# Side-chain replacements in a nanobody against a MoaD/ThiS family protein

The nanobody covered a patch of helix and flanking loops, rich in acidic side chains, on a MoaD/ThiS family protein from a Dehalococcoidia bacterium. All structures and binding effects here were computed, not measured, and may be mistaken.

Target: MLNAACVDSEGLVEKNVKVKLPLLLRKFAGGQEVVEVAGYDITECLGNLTAQFPGLRRWLFTKQGEVATYVRLFINRRQASVDAELKDGDELLILIAVSGG

Starting nanobody: QVQLVESGGGSVQAGGSLRLSCAASGYTISKLTIGWFRQAPGKEREGVAALRIKYERKYYADSVKGRFTVSLDNAKNTVYLQMNSLKPEDTALYYCAAQTIPTSRYLEPEYYDYWGQGTQVTVSA

Co-folded model of the target and the binder:
């Protein structure tokens, strides 16, 4: 069944992606290494991830709702910005940088 | 902190139009999703429309599609809800709300962090 609530006037739809979590964060997602999440871009994907697993929110976002600067994001093994658009079937890797800022 | 101020509510007869305004401040407006919600007496608050500003992506509840339109005035940091062909069942207190962390839950009030005070819309038969 079509998800009409996710389609705008231009036919844009959310993408389904596999999110791979760093070991440190897996306890907040039921111990899962990989979680399937939808989103149009990376920021929306992270928003949906944290809506599903609230314990991740304080690690991924500042109090102001910005992605924390120590979070590193990769789409299909290439480093990506928070503004990157997603393609259906993309793999999003989340890493926590402790020394590189 | 995001601050939101609604205006433009009032009374109209069925078939009439109103335009609500939601002025946003305290945050980069292009990073917001602005949602419009309404609550009639004795009912739960429900999502009406939403605008993810960065991409101008618009979402509408089925009950208002074709009658209501969201739009943005960047110069005024204001999102509008144009309400046409109003019906008595549209009578409600209307709120604008904001997400700083976008989600697919565009019309679900629990995923909005900041709320305006509300503006009353009354549609008489």
């Amino acid at each position: 069944m079509l998800n009409a609530a996710c389609v705008d006037s231009e036919g844009l739809v959310e993408k389904n992606v596999k999110v791979k979590l760093p070991l440190l964060l897996r306890k907040f997602a039921g111990g899962q290494e990989v979680v399937e999440v939808a989103g149009y871009d990376i920021t929306e994907c992270l928003g949906n991830l944290t809506a599903q697993f609230p314990g991740l929110r304080r690690w991924l976002f500042t109090k102001q709702g910005e992605v924390a600067t120590y979070v590193r994001l990769f789409i299909n093994r290439r480093q990506a910005s928070v503004d990157a658009e997603l393609k259906d079937g993309d793999e999003l890797l989340i890493l926590i940088a402790v020394s590189g800022g | 902190q995001v601050q939101l101020v609604e205006s433009g509510g009032g009374s109209v007869q069925a078939g009439g139009s109103l335009r609500l305004s939601c002025a946003a401040s305290g945050y980069t407006i292009s990073k917001l999703t602005i949602g419009w919600f309404r609550q009639a007496p004795g009912k739960e608050r429900e999502g009406v429309a939403a605008l993810r500003i960065k991409y101008e992506r618009k979402y509408y509840a089925d009950s208002v599609k074709g009658r209501f339109t969201v739009s943005l005035d960047n110069a005024k940091n204001t999102v509008y809800l144009q309400m046409n062909s109003l019906k008595p069942e549209d009578t409600a207190l209307y709120y604008c709300a904001a997400q700083t962390i976008p989600t697919s839950r565009y019309l679900e009030p629990e995923y909005y962090d900041y709320w305006g005070q509300g503006t009353q819309v009354t549609v008489s038969a």

Numbering runs sequentially along each chain, with no antibody scheme. At the start, CDR1 met target Gln64 and Glu66, CDR2 faced target Asp41, Glu44 and Asp83, and CDR3 lay across the helical surface. Both chains had an Arg57.

## Arg52Lys and Ile101Met

Binder Arg52 formed a salt bridge with target Asp41, and Ile101 rested against target Phe61 and Gly65. In predicted binding, the replacements made the nanobody far inferior to the starting design. Lys52 paired with target Glu44 instead, while Met101 traded target Gly65 for target Arg57. Either the redirected charge or the loss of isoleucine's branched shape could have been responsible.

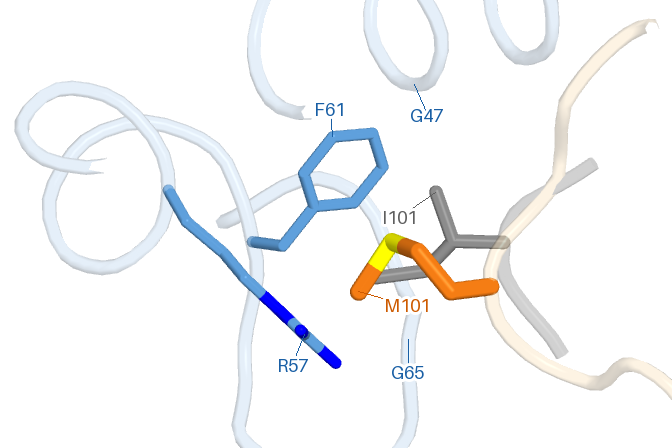
Ile101Met beside target Arg57, Phe61 and Gly65, with the old side chain gray, the new one orange and target residues blue. The close-ups each come from a single predicted structure, whose polar contacts are dashed; the text counts only contacts that most of the models share.

## Arg57Asn and Tyr59Phe

In CDR2, Arg57 paired with target Glu44, and Tyr59 grazed target Cys6. The modelled interaction was essentially unaffected, and neither replacement was kept. Asn57 only brushed target Asp8 and Leu12, while Phe59 settled against that aspartate. The salt bridge seemed dispensable, unless the new packing compensated.

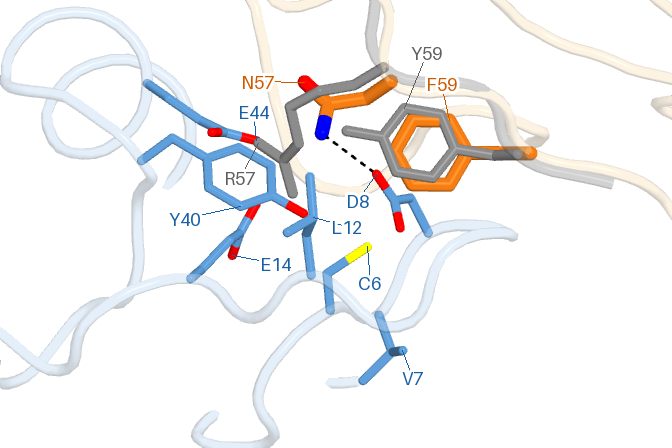
Arg57Asn and Tyr59Phe near target Cys6, Asp8, Leu12 and Glu44.

## Arg57Ser

Binder Arg57, still paired with target Glu44, was next replaced alone. The serine form was predicted to grip more tightly and became the best design so far. Ser57 lay against target Gly11 and Leu12, suggesting that an uncharged residue beside this loop was worth more than the salt bridge.

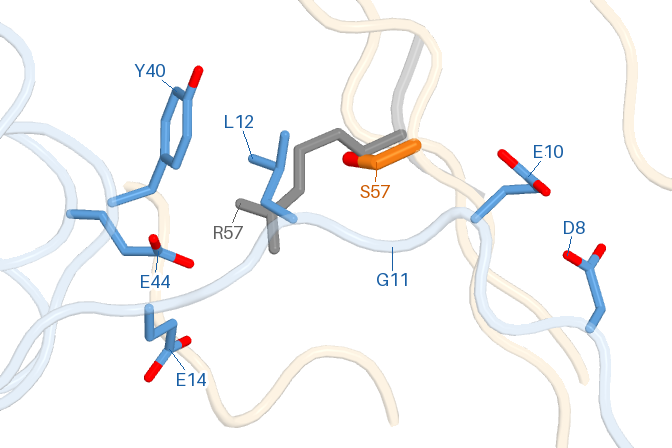
Arg57Ser with target Gly11, Leu12 and Glu44.

## Thr100Val

Thr100 in CDR3 hydrogen-bonded to the backbone of target Gln64. Judged against the best design so far, the computed effect of valine was neutral, so threonine stayed. Lacking the hydroxyl, Val100 merely skimmed target Arg57, Gln64 and Gly65. New contact between binder Ile101 and target Arg57 may have offset the lost bond.

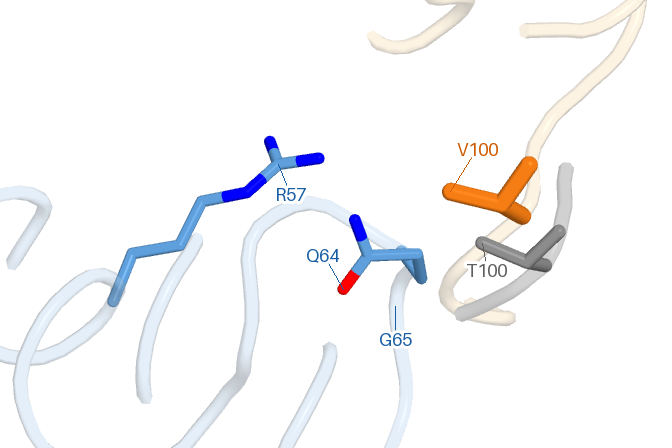
Thr100Val beside target Arg57, Gln64 and Gly65.

## Arg105Ile and Tyr106Ala

In CDR3, Arg105 grazed target Ala51, and Tyr106 hydrogen-bonded to target Glu44. The pair made the nanobody inferior in expected binding and was dropped. Ile105 scarcely reached target Asn48 and Ala51, and Ala106 made no lasting contact. Losing the tyrosine's bond was the likelier cause, though it was not tested separately.

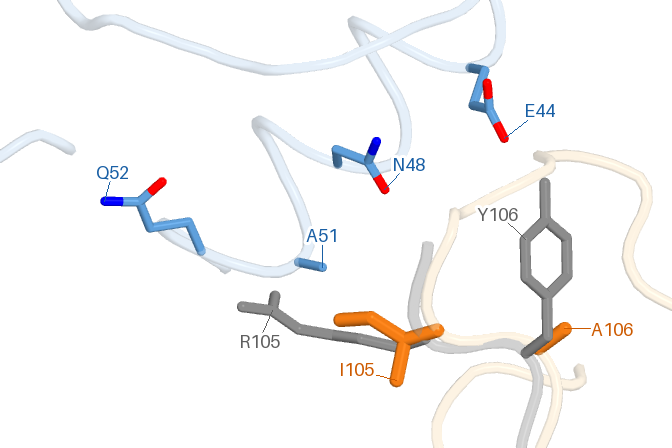
Arg105Ile and Tyr106Ala with target Glu44, Asn48 and Ala51.

## Lys54Arg and Arg105Tyr

Lys54 in CDR2 bridged target Asp41 and Asp83, while binder Arg105 lightly touched target Ala51. The predicted interaction benefited, and both replacements were carried forward. Arg54 lay along target Asp83 and kept that salt bridge, Tyr105 covered target Ala51, and binder Tyr59 gained a hydrogen bond to the backbone of target Leu12. A ring plausibly suited alanine's methyl group better than a charged chain, but either replacement could have supplied the gain.

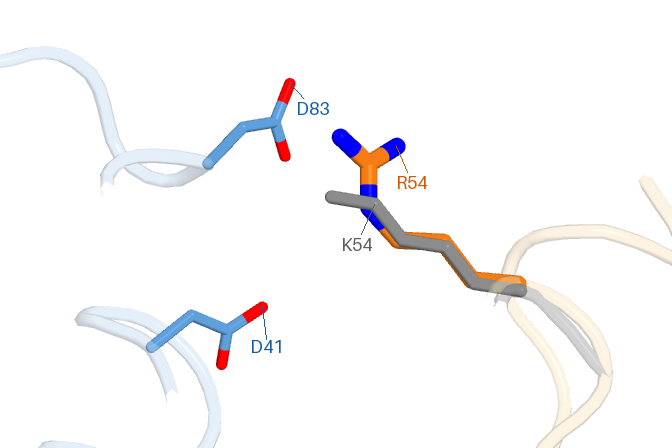
Lys54Arg beside target Asp41 and Asp83.

## Tyr55Gly

Tyr55 in CDR2 nestled against target Leu12, Tyr40 and Asp41, hydrogen-bonding to the aspartate. The glycine form was predicted to hold far less tightly and was discarded. Only a glancing contact with target Leu12 remained, the nanobody shifted, and binder Tyr59 lost its backbone bond. The ring probably anchored CDR2.

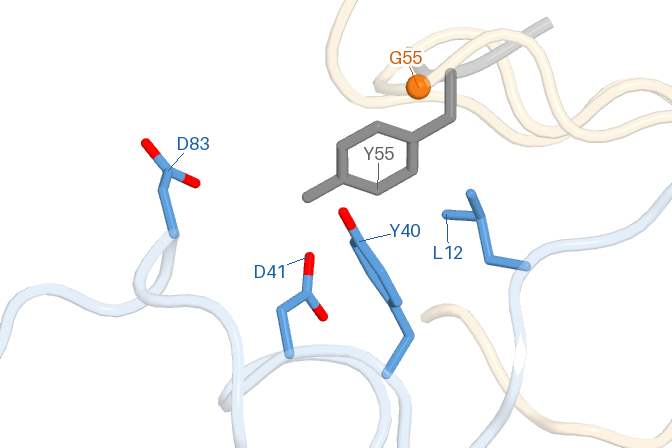
Tyr55Gly with target Leu12, Tyr40 and Asp41.

## Ser57His and Ile101Tyr

Binder Ser57 touched target Leu12, and Ile101 sat on target Phe61 and Gly65. The effect on computed binding was a large reduction, so neither was kept. His57 moved to target Tyr40, Tyr101 added contact with target Arg57, and binder Tyr55 and Tyr59 lost their holds on target Leu12. Tyrosine may have fitted poorly at 101, although the CDR2 changes could also have contributed.

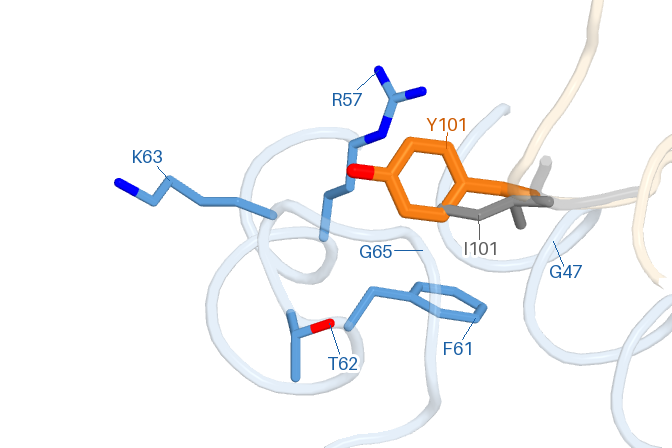
Ile101Tyr among target Arg57, Phe61 and Gly65.

## Ile101Thr and Ser104Val

Binder Ile101 leaned on target Phe61 and Gly65, while Ser104 hydrogen-bonded to target Glu14 and Asn48. This mutant was far inferior in predicted binding and was set aside. Thr101 made hydrogen bonds to target Arg57 and the Gly65 backbone. Val104 kept its backbone bond to target Asn48 but lost the side-chain bonds, and binder Tyr59 lost its bond too. Presumably polarity was misplaced at one or both sites.

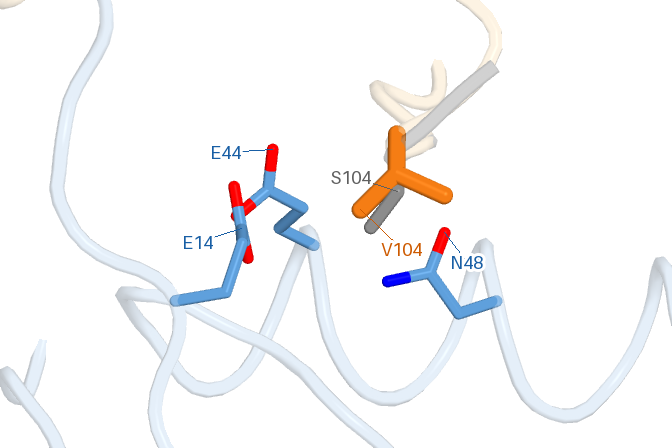
Ser104Val with target Glu14, Glu44 and Asn48.

## Ser57Phe

Binder Ser57 lay against target Leu12. With phenylalanine there, the modelled interaction was about unchanged, and serine stayed. Phe57 reached target Tyr40, binder Tyr55 left target Leu12, and binder Tyr59 exchanged its bond to that leucine for packing. Small size was apparently not required at 57.

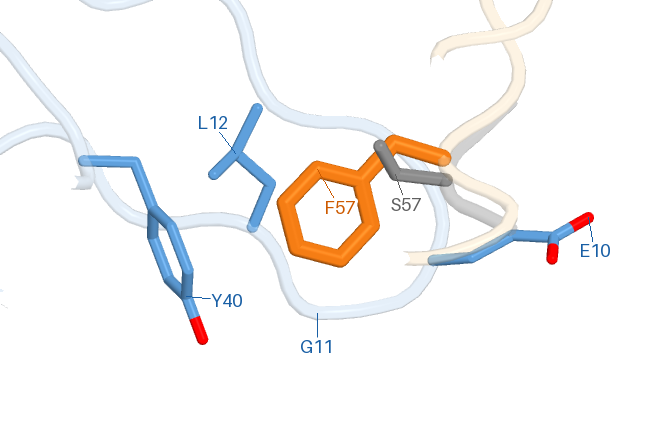
Ser57Phe near target Leu12 and Tyr40.

## Thr33Val and Thr100Ile

Thr33 in CDR1 had no stable target contact, and binder Thr100 by now only skimmed target Gln64 and Gly65. The mutant was predicted to grip more tightly and became the best design so far. Val33 still made no lasting contact, and Ile100 remained peripheral. Elsewhere, binder Tyr27, Lys58 and Ile101 gained packing with target Gln64, Glu10 and Arg57 respectively, while Tyr27 lost its bond to target Glu66 and binder Pro102 left target Glu44. The new side chains' own contacts did not explain the gain.

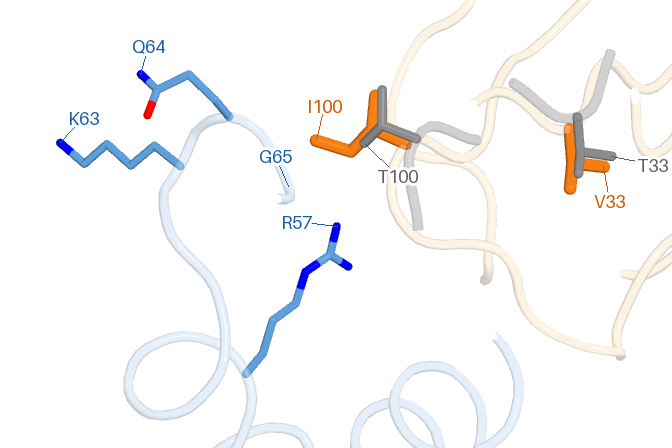
Thr100Ile and Thr33Val with target Arg57, Lys63, Gln64 and Gly65.

## Ser57Arg and Ile100Arg

Binder Ser57 touched target Leu12, and Ile100 brushed target Arg57 and the Lys63 to Gly65 loop. The effect on predicted binding was a reduction, and both were dropped. Binder Arg57 kept the leucine contact. Arg100 bonded to the backbone of target Lys63 and Gln64 but came close to target Arg57, so repulsion may have outweighed the new bonds.

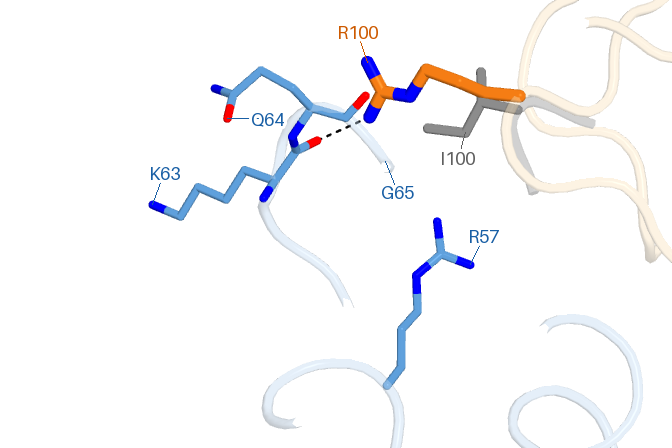
Ile100Arg beside target Arg57, Lys63 and Gln64.

## Ile100Asn

Binder Ile100, loosely touching the same target loop, was then replaced alone. In expected binding, asparagine left the nanobody on par with the best design so far, and isoleucine stayed. Asn100 hydrogen-bonded to the backbone of target Gln64, while binder Lys58 left target Glu10. The position seemed to accept polar and nonpolar residues alike.

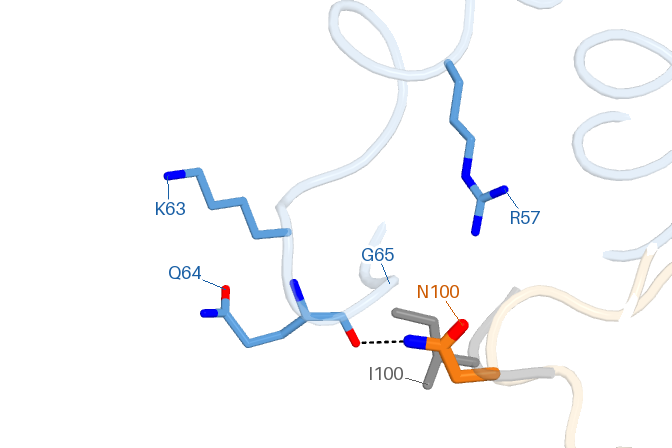
Ile100Asn beside target Lys63, Gln64 and Gly65.

## Ser104Phe and Tyr105Arg

Binder Ser104 bonded to target Glu14 and Asn48, and Tyr105 covered target Asn48 and Ala51. The computed interaction suffered, and neither was kept. Phe104 spread over target Ala38, Tyr40, Glu44 and Asn48 without serine's side-chain bonds, and Arg105 held only target Ala51. CDR1 also lost its links to target Gln64 and Glu66. Broader packing and new CDR2 salt bridges apparently could not repay these losses.

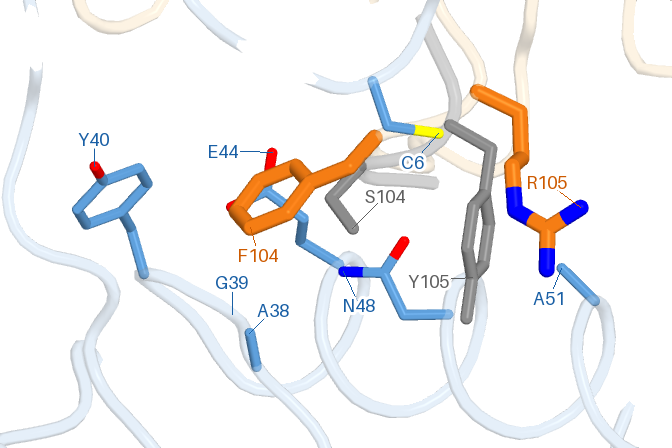
Ser104Phe and Tyr105Arg with target Tyr40, Glu44, Asn48 and Ala51.

## Pro102Leu

Pro102 in CDR3 rested on target Thr43. The leucine form was predicted to hold about as tightly, and proline stayed. Leu102 met the same threonine, with contacts both gained and lost elsewhere, suggesting that proline's rigid ring was not essential.

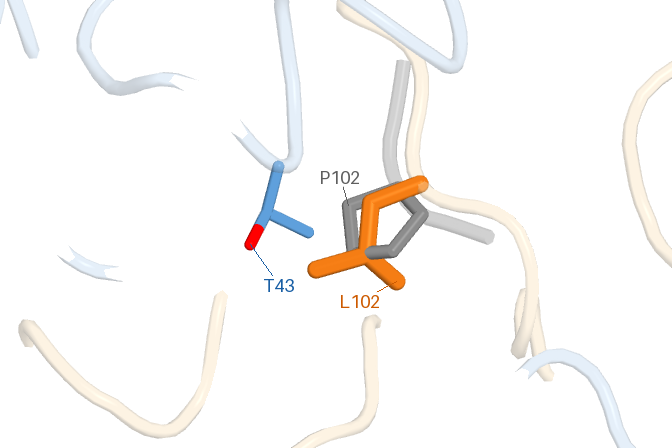
Pro102Leu against target Thr43.

## Ser57Met and Pro102Val

Binder Ser57 and Pro102 touched target Leu12 and Thr43 respectively. The modelled effect on binding was neutral, and neither was retained. Met57 extended along target Glu10, Gly11 and Leu12, and Val102 added target Glu44. Binder Lys58 lost target Glu10, so contact was perhaps merely redistributed.

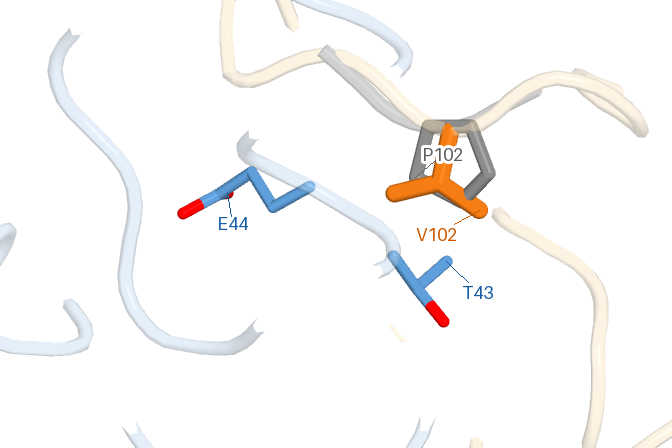
Pro102Val beside target Thr43 and Glu44.

## Tyr111Ser

Tyr111 in CDR3 leaned on target Ala51. In predicted binding the mutant was level with the best design so far, which stayed unchanged. Ser111 made no lasting contact. The ring may have been redundant because binder Tyr105 also covered that alanine.

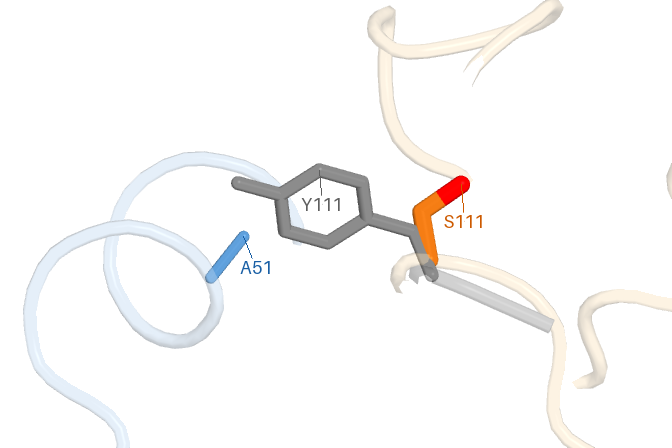
Tyr111Ser near target Ala51.

## Ser57Tyr and Lys58His

Binder Ser57 touched target Leu12, and Lys58 lay on target Glu10. The computed interaction was largely unaffected, and the pair was not kept. Tyr57 covered target Gly11 and Leu12, His58 lost steady contact, and binder Tyr59 let go of that loop. A new salt bridge from binder Arg52 to target Glu44 may have compensated.

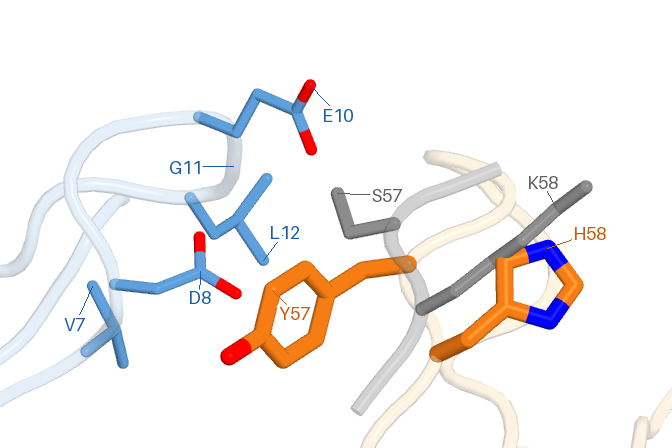
Ser57Tyr and Lys58His with target Glu10, Gly11 and Leu12.

## Ile100Val and Thr103Glu

Binder Ile100 skimmed target Arg57 and the Gln64 loop, while Thr103 sat against target Gly47 in a helix. The mutant was predicted to grip far less tightly and was rejected. Val100 met target Gly65, and Glu103 formed a salt bridge with target Arg57, but the nanobody shifted and binder Lys58 and Tyr59 lost contacts. Since valine at 100 had been tolerated earlier, the likelier cause was a long, charged residue pressed against the helix.

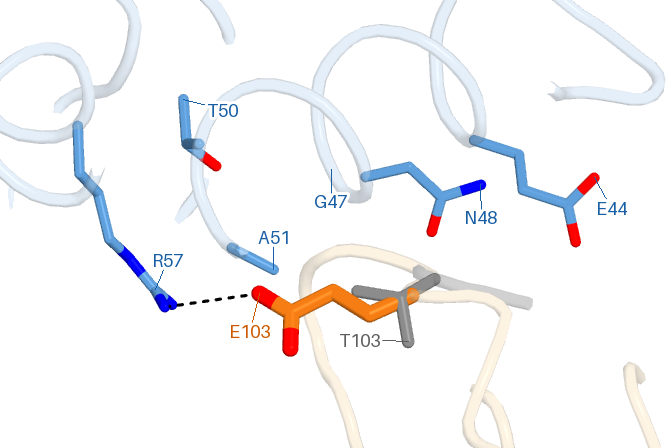
Thr103Glu with target Gly47 and Arg57.

## The best design and what the target wants

The best design carried Thr33Val, Lys54Arg, Arg57Ser, Thr100Ile and Arg105Tyr, and its predicted binding was far better than the starting nanobody's.

Final sequence: QVQLVESGGGSVQAGGSLRLSCAASGYTISKLVIGWFRQAPGKEREGVAALRIRYESKYYADSVKGRFTVSLDNAKNTVYLQMNSLKPEDTALYYCAAQIIPTSYYLEPEYYDYWGQGTQVTVSA

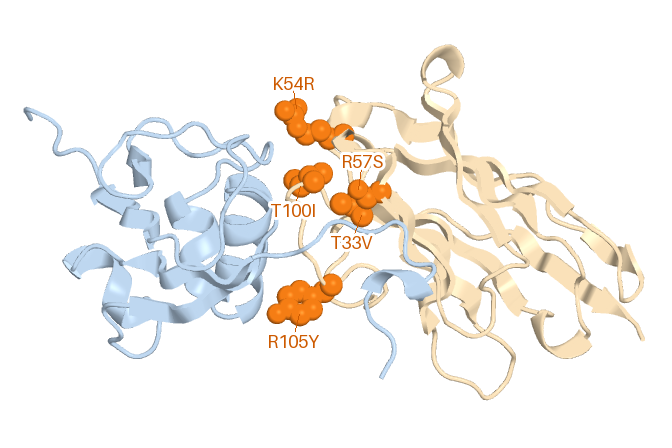
The whole final complex, with the target pale blue, the binder pale orange and side chains that differ from the start as orange spheres.

The predictions favored an aromatic anchor at binder Tyr55, against target Leu12, Tyr40 and Asp41, with binder arginines at 52 and 54 facing target Asp41 and Asp83. In CDR3 they favored branched, nonpolar Ile101 on target Phe61, compact Thr103 on target Gly47, the hydroxyls of Ser104 and Tyr106 for target Glu14, Asn48 and Glu44, and Tyr105 over target Ala51. Apart from Tyr55, these preferences rested on paired replacements and were less certain.

Binder position 57 did best uncharged but accepted many sizes, and positions 100, 102 and 111 allowed some variety. The predictions argued against removing the ring at 55, and more tentatively against arginine at 100, glutamate at 103 and nonpolar residues at 104. Extra salt bridges or broader packing did not by themselves ensure tighter predicted binding.